# Substitutions in a minibinder against a plant phosphatase domain

The target is a tyrosine specific protein phosphatases domain-containing protein from Pentapetalae.

Target sequence: MRTPARDFDPDSLRNILPKAVSSLEWAIAEGKGRVYVHCTAGLGRAPAVAIAYMFWFCGMNLNTAFEALTSKRPCGPNKRAIRGATYDLAKNDPWKEPFENLPEHAFEGVADWERKLIQDRVHSLRGT

Starting binder: HLSKEELFAQEIEEVLRELGLEHDKGYVVFEIEGLYVAVASSRHASRIARAARKRGVPAADVN

In silico complex, binder last:
Amino acid sequence: MRTPARDFDPDSLRNILPKAVSSLEWAIAEGKGRVYVHCTAGLGRAPAVAIAYMFWFCGMNLNTAFEALTSKRPCGPNKRAIRGATYDLAKNDPWKEPFENLPEHAFEGVADWERKLIQDRVHSLRGT
Amino acid sequence: HLSKEELFAQEIEEVLRELGLEHDKGYVVFEIEGLYVAVASSRHASRIARAARKRGVPAADVN
């Protein structure tokens, strides 16, 4: 039996990650390798966006990207939100289990075809 | 001799100084496969981002 609160987590980070990473990916291309990623008042938002970018666009799995960032600054960005956003972007199966039903480590990595789909969907959000 | 990461951090510090915010920092600089990313959580982040853009450092607001 799943915990009701976790099954219906209102975490807005999961929902904003695709567009936030789209904005970051565009900014990195514009800045010739220099970019300032920022949030106000939210402890895990900007780090989570940077980690998701490394996961989706830089060939890293989630834990590799997480270590790359957190080894420089102790912080606890929400891995579940990143896994959820990865699931949302890769999901294309009407029979698929809800993300909340998946094992704890689901979507800490993705297949090559899933990564391509994620990248395409994130790119489609540019300018919105 | 400063590394490219340290040069970028110094660039961000110059932005903070320009705004009178040299003591109000909530950021860290990373190098990610040749990319230099300043990741920040600051009540002044929008002002900092605007000033950084004037120096050619684009900003991603993730609120």

All structures and outcomes here are computed predictions, with no laboratory measurement behind them.

## The first two strands and their surroundings

Step 1 changes binder Phe30 to Asp in the starting design, our first baseline. The phenylalanine, on the first strand, rests against target Leu69 and Lys72. The variant is a poorer predicted binder and is set aside. It cannot be placed reliably on the target, probably because a charged group is costly to bury beside leucine.

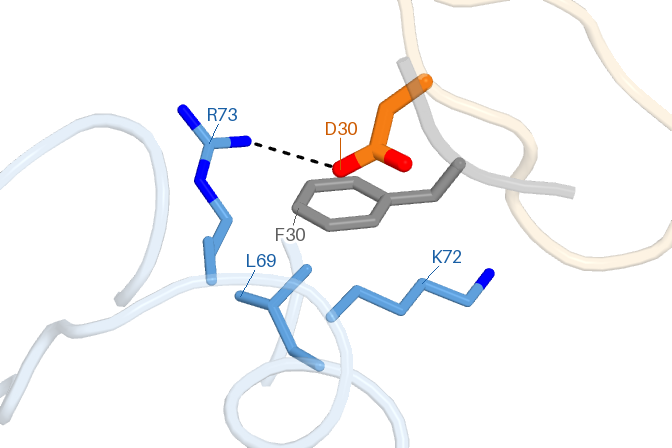
Binder Phe30 to Asp, with the old side chain in gray, the new one in orange, and target Leu69, Lys72 and Arg73 in blue. Dashes in these pictures mark polar contacts in a single prediction; only those that persist from model to model count as bonds in the text.

Step 2 makes two substitutions in the binder's second helix, Ser46 to Gln and Ile48 to Tyr. Ser46 has no consistent partner, while Ile48 touches target Tyr36. Together they give a poorer predicted binder, so the baseline stands. No dependable complex emerges. The larger ring may crowd target Tyr36, but the two effects cannot be separated.

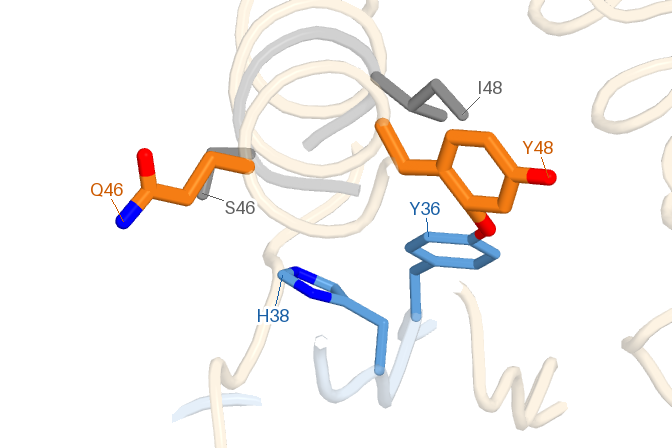
Binder Ile48 to Tyr and Ser46 to Gln, with target Tyr36 and His38.

Step 3 changes Glu33 to Met in a binder loop that grazes target Cys58 and Met60. Predicted binding is about the same, and Glu33 stays. Methionine settles against target Cys58, while binder Ser41 loses its hydrogen bond to the target backbone, perhaps offsetting any gain.

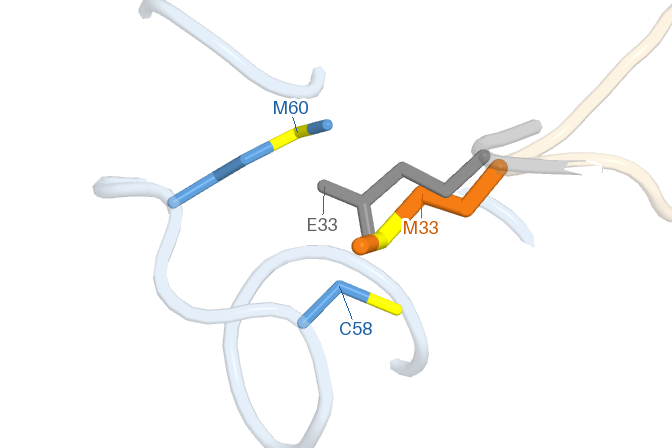
Binder Glu33 to Met, with target Cys58 and Met60.

Step 4 changes Ala38 to Met on the binder's second strand. The alanine lies against target Tyr36 and forms backbone hydrogen bonds with target Val35 and Val37. The result is a poorer predicted binder and is dropped. Its placement is uncertain, but a long side chain plausibly has no room where the backbones pair so closely.

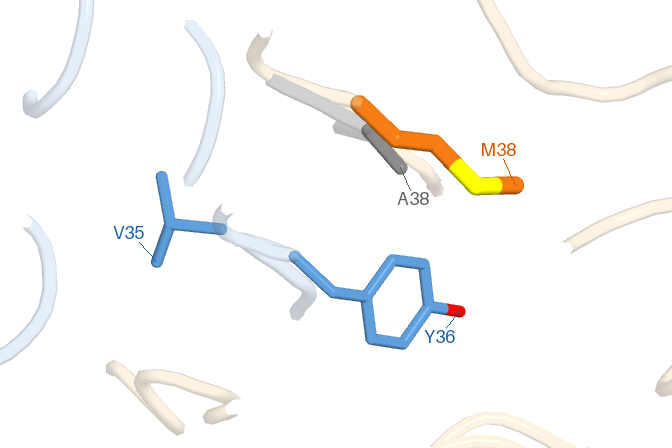
Binder Ala38 to Met, with target Val35 and Tyr36.

## The paired strands and the target's helices

Step 5 combines Ser41 to Glu on the binder's second strand with Pro58 to Val on its third. Ser41 hydrogen-bonds to the backbone of target Gly42. Pro58 touches target Ala27 and Gly31 and pairs with the backbone of target Tyr36. This variant is a better predicted binder and becomes the baseline.

Glu41 lies against target Cys39 and Pro47 and bonds to the backbone of target Leu43 and Gly44, a loop whose amides may suit a carboxylate. Val58 keeps proline's contacts, reaches target Glu30 and adds a backbone bond to target Arg34, probably through the amide hydrogen that proline lacks. Either substitution, or both, could be responsible.

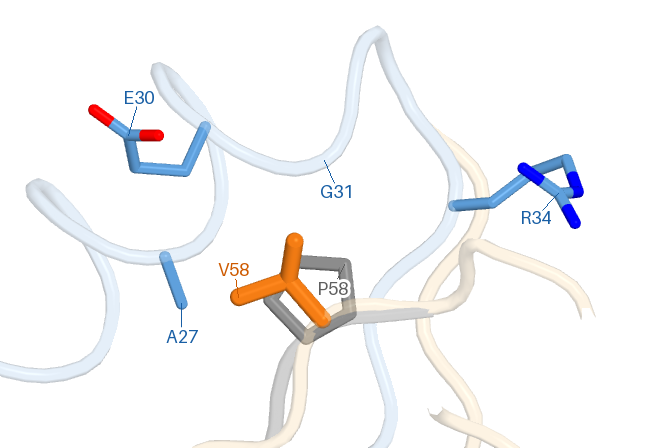
Binder Pro58 to Val, with target Ala27, Glu30, Gly31 and Arg34.

Step 6 changes binder Phe30 to Leu, replacing the ring that meets target Leu69 and Lys72. The design is a far better predicted binder, and Leu30 is carried forward. Leucine keeps both partners and adds target Met54, while neighboring binder Val29 gains a backbone hydrogen bond to target Lys72. Read alongside the aspartate variant, this suggests a hydrophobic site where a branched side chain fits better than a flat ring.

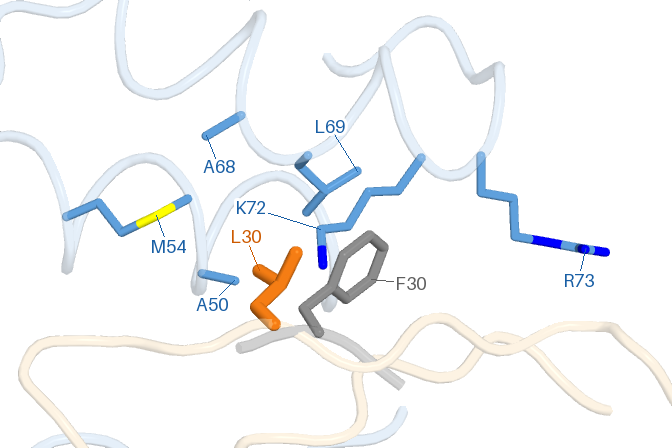
Binder Phe30 to Leu, among target residues including Met54, Leu69 and Lys72.

Step 7 changes the binder's own Tyr36 to Pro, early in the second strand, where its backbone bonds to target Gly33 and Val35. A far better predicted binder results and takes over as the baseline. Proline retains the bond to Val35 and nestles against target Gly33 and Arg34. Elsewhere, binder Glu33 and Val39 reach target Tyr53 and Leu69, respectively, although polar links to target Lys72 are lost. The rigid ring may hold the strand's entrance in a shape suited to pairing.

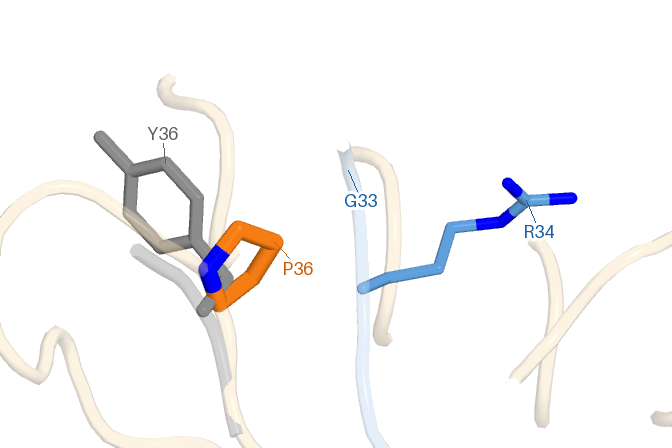
Binder Tyr36 to Pro, with target Gly33 and Arg34.

Step 8 makes three binder substitutions: Gly26 to Tyr, Leu35 to Thr and Ala60 to Ile. Gly26, in a loop, brushes target Arg73, and Leu35, on the second strand, touches target Ile28 and Gly33. Ala60, on the third strand, contacts target Val37 and pairs with the backbone of target Tyr36 and His38. The combination is a better predicted binder, and all three are kept.

Ile60 preserves alanine's contacts and extends to target Ser23, Leu24 and Val35. Tyr26 remains peripheral, Thr35 retains only target Ile28, and binder Glu5 regains a salt bridge with target Lys72. Fuller hydrophobic packing by Ile60 is a plausible explanation, though no variant isolates it.

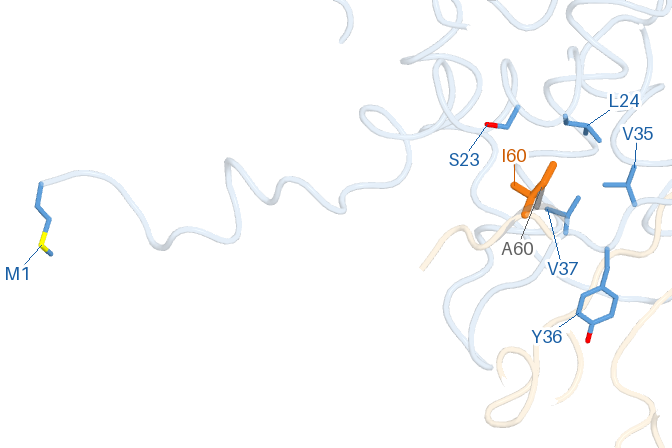
Binder Ala60 to Ile, among target residues including Ser23, Leu24, Val35 and Val37.

## The flanks at target Arg34 and Arg73

Step 9 changes Phe8 to Ser in the binder's first helix and Arg55 to Lys in its second. Phe8 covers target Arg34 and Val35, and the backbone of Arg55 bonds to that same arginine. The pair makes a far poorer predicted binder and is discarded. Ser8 has no lasting target contact, and Lys55 scarcely reaches Arg34. Losing the aromatic cover probably matters, but the lost hydrogen bond may contribute too.

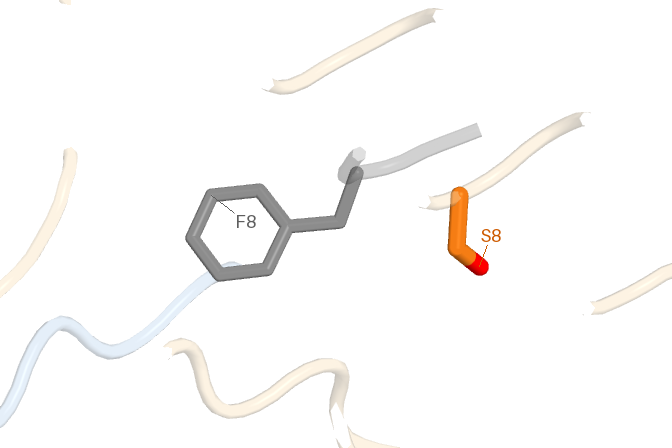
Binder Phe8 to Ser, with the old binder overlaid on the new pose and no target residue near enough to draw.

Step 10 changes binder Val28 to Trp, Thr35 to Leu and Pro36 to His. Val28, on the first strand, touches target Lys72 and Arg73, and Thr35 meets target Ile28. Pro36 rests on target Arg34 and pairs with target Val35. This is a far poorer predicted binder, so the baseline holds.

Trp28 spreads onto target Pro47, Leu69 and Cys75 and bonds to the backbone of target Arg73, while Leu35 still meets Ile28. His36 keeps the backbone bond but leaves Arg34, and binder Leu30 loses target Met54. Tryptophan may displace the first strand, or removing proline may loosen the second. Added contacts at one position need not help the whole interface.

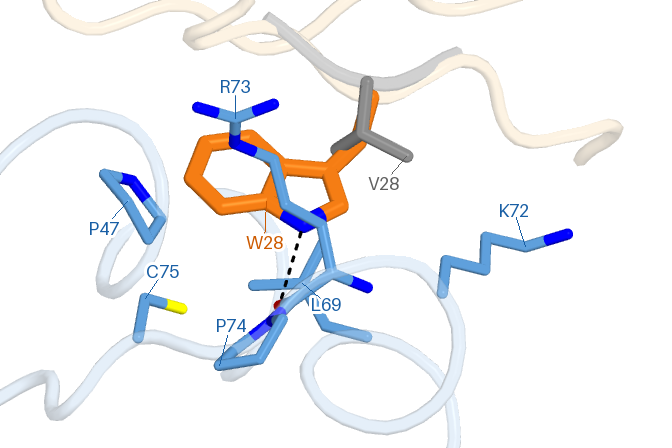
Binder Val28 to Trp, among target residues including Pro47, Leu69, Lys72, Arg73 and Cys75.

Step 11 changes Lys25 to Arg, at a binder loop position whose backbone bonds to target Arg73. The variant is a comparable predicted binder, and Lys25 remains. The bond persists, as expected for a contact that does not use the binder's side chain.

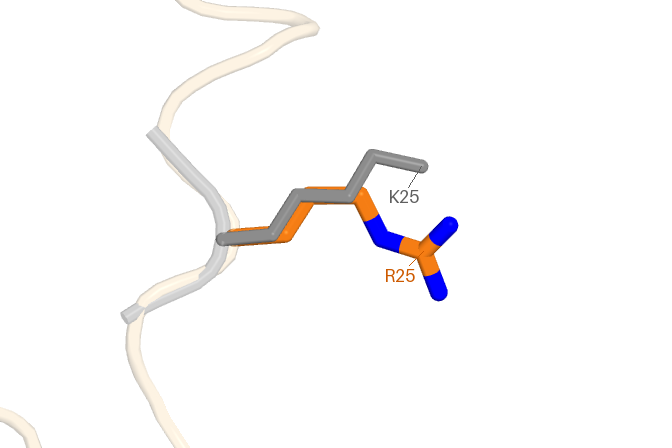
Binder Lys25 to Arg, with no target residue near enough to draw.

## The surface at target Tyr36 and His38

Step 12 changes Ala40 to Leu on the binder's second strand. Alanine touches target Tyr36 and pairs with the backbone of target Val37 and Cys39. Leucine gives a poorer predicted binder and is not retained. It keeps those contacts and adds target His38, but binder Val62 and Asn63 lose their backbone bonds to target Arg45. The extra bulk may shift the binder's tail.

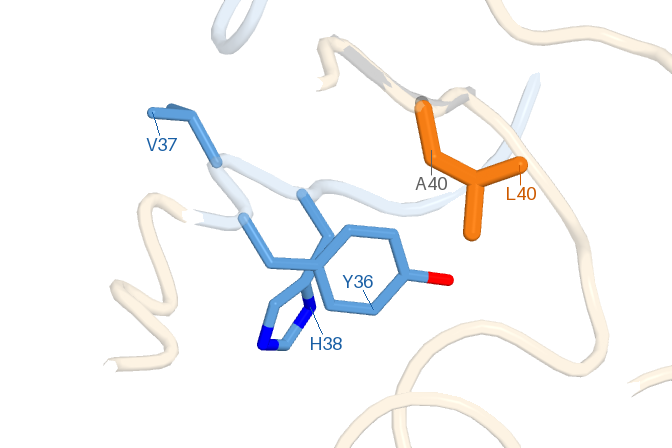
Binder Ala40 to Leu, with target Tyr36, Val37 and His38.

Step 13 couples binder Ala40 to Tyr, again beside target Tyr36, with Asn63 to Val. The terminal asparagine touches target Cys39 and hydrogen-bonds to target Thr40 and Arg45. The outcome is a poorer predicted binder, and neither substitution is kept. Tyr40 gains no new partner, Val63 holds only the Arg45 bond, and binder Val62 loses some packing and its own bond to Arg45. This fits crowding at position 40, although removing asparagine could also be costly.

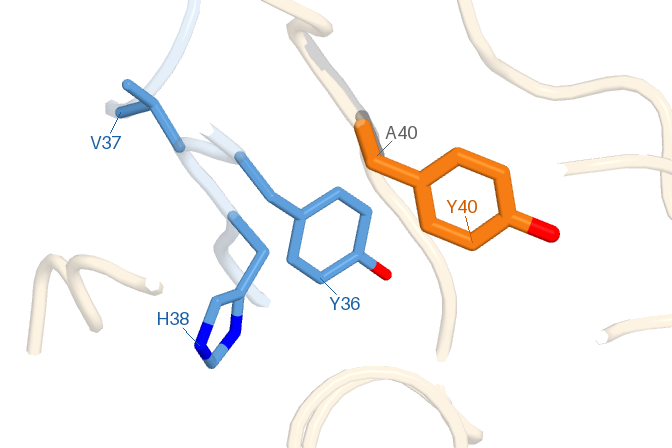
Binder Ala40 to Tyr, with target Tyr36, Val37 and His38.

## The rim at target Arg34 and Tyr53

Step 14 changes Val57 to Lys in a binder loop lying against target Arg34 and Val35. The design is a far poorer predicted binder, so valine stays. Lysine loses Val35 and brings its positive charge close to Arg34, which also loses packing with binder Glu11 and its bond to binder Arg55. Charge repulsion, compounded by lost hydrophobic contact, is the likely cause.

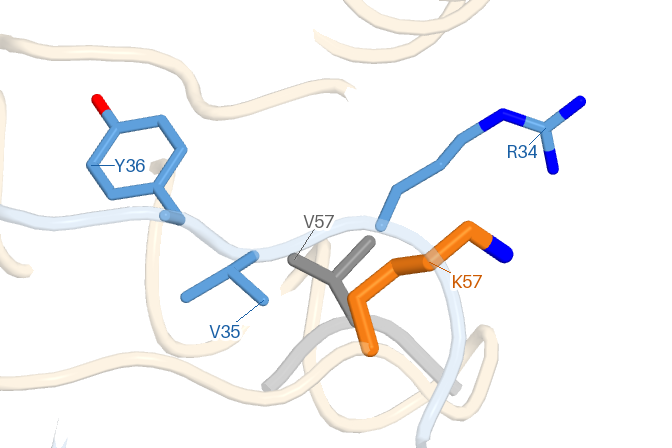
Binder Val57 to Lys, with target Arg34, Val35 and Tyr36.

Step 15 changes binder Glu33 to Asp. In this baseline, the glutamate touches target Tyr53 and Cys58 and hydrogen-bonds to the tyrosine. Predicted binding is essentially unchanged, and Glu33 is retained. Aspartate keeps the hydrogen bond without the packing. As with methionine earlier, packing here seems to count for little.

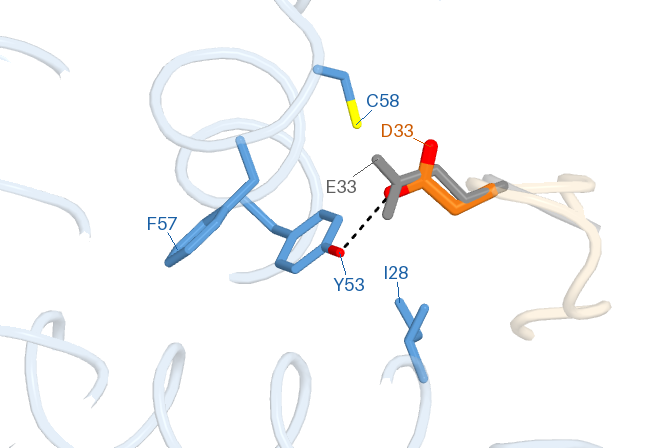
Binder Glu33 to Asp, with target Ile28, Tyr53, Phe57 and Cys58.

Step 16 changes binder Phe8 to Tyr, adding a hydroxyl to the ring over target Arg34 and Val35. It is a similar predicted binder, and the baseline is unchanged. Tyrosine keeps both contacts and bonds to the Val35 backbone, a gain perhaps cancelled by the cost of taking the hydroxyl out of water.

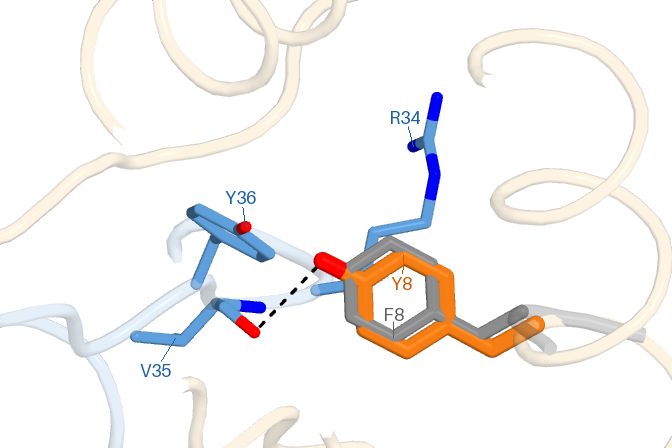
Binder Phe8 to Tyr, with target Arg34, Val35 and Tyr36.

## The whole interface

The best design in the series is the baseline set in step 8, a far better predicted binder than the start, with a confidently modelled interface. Its changed residues are Tyr26, Leu30, Thr35, Pro36, Glu41, Val58 and Ile60.

Final binder: HLSKEELFAQEIEEVLRELGLEHDKYYVVLEIEGTPVAVAESRHASRIARAARKRGVVAIDVN

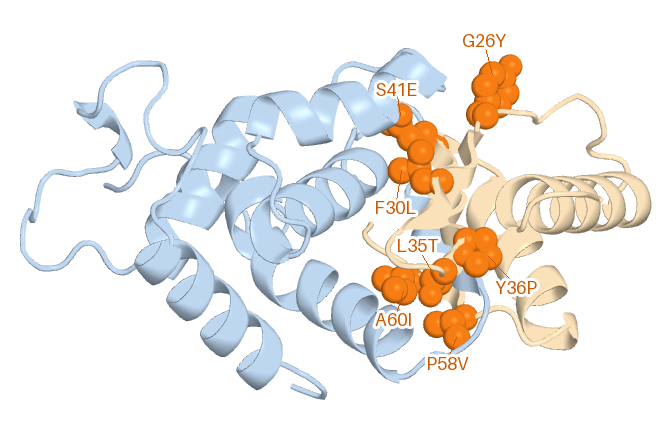
The final complex, with the target in pale blue, the binder in pale orange and the side chains that differ from the start as orange spheres.

The predictions favor a binder that pairs its backbone with target residues 34 to 39, using binder positions 36 to 42 and 58 to 62. The clearest single preferences are leucine at binder position 30, facing target Met54 and Leu69, and proline at binder position 36. Glu41 beside the target's loop, and branched hydrophobic residues at binder positions 58 and 60, are supported only as parts of combinations.

The predictions also favor keeping binder positions 38 and 40 small, with Val62 and Asn63 seated near target Arg45. Around target Arg34, they favor binder Val57 and probably an aromatic ring at position 8, while binder positions 25 and 33 tolerate the alternatives tried. They disfavor aspartate at 30, bulk at 38 or 40, and a positive charge at 57.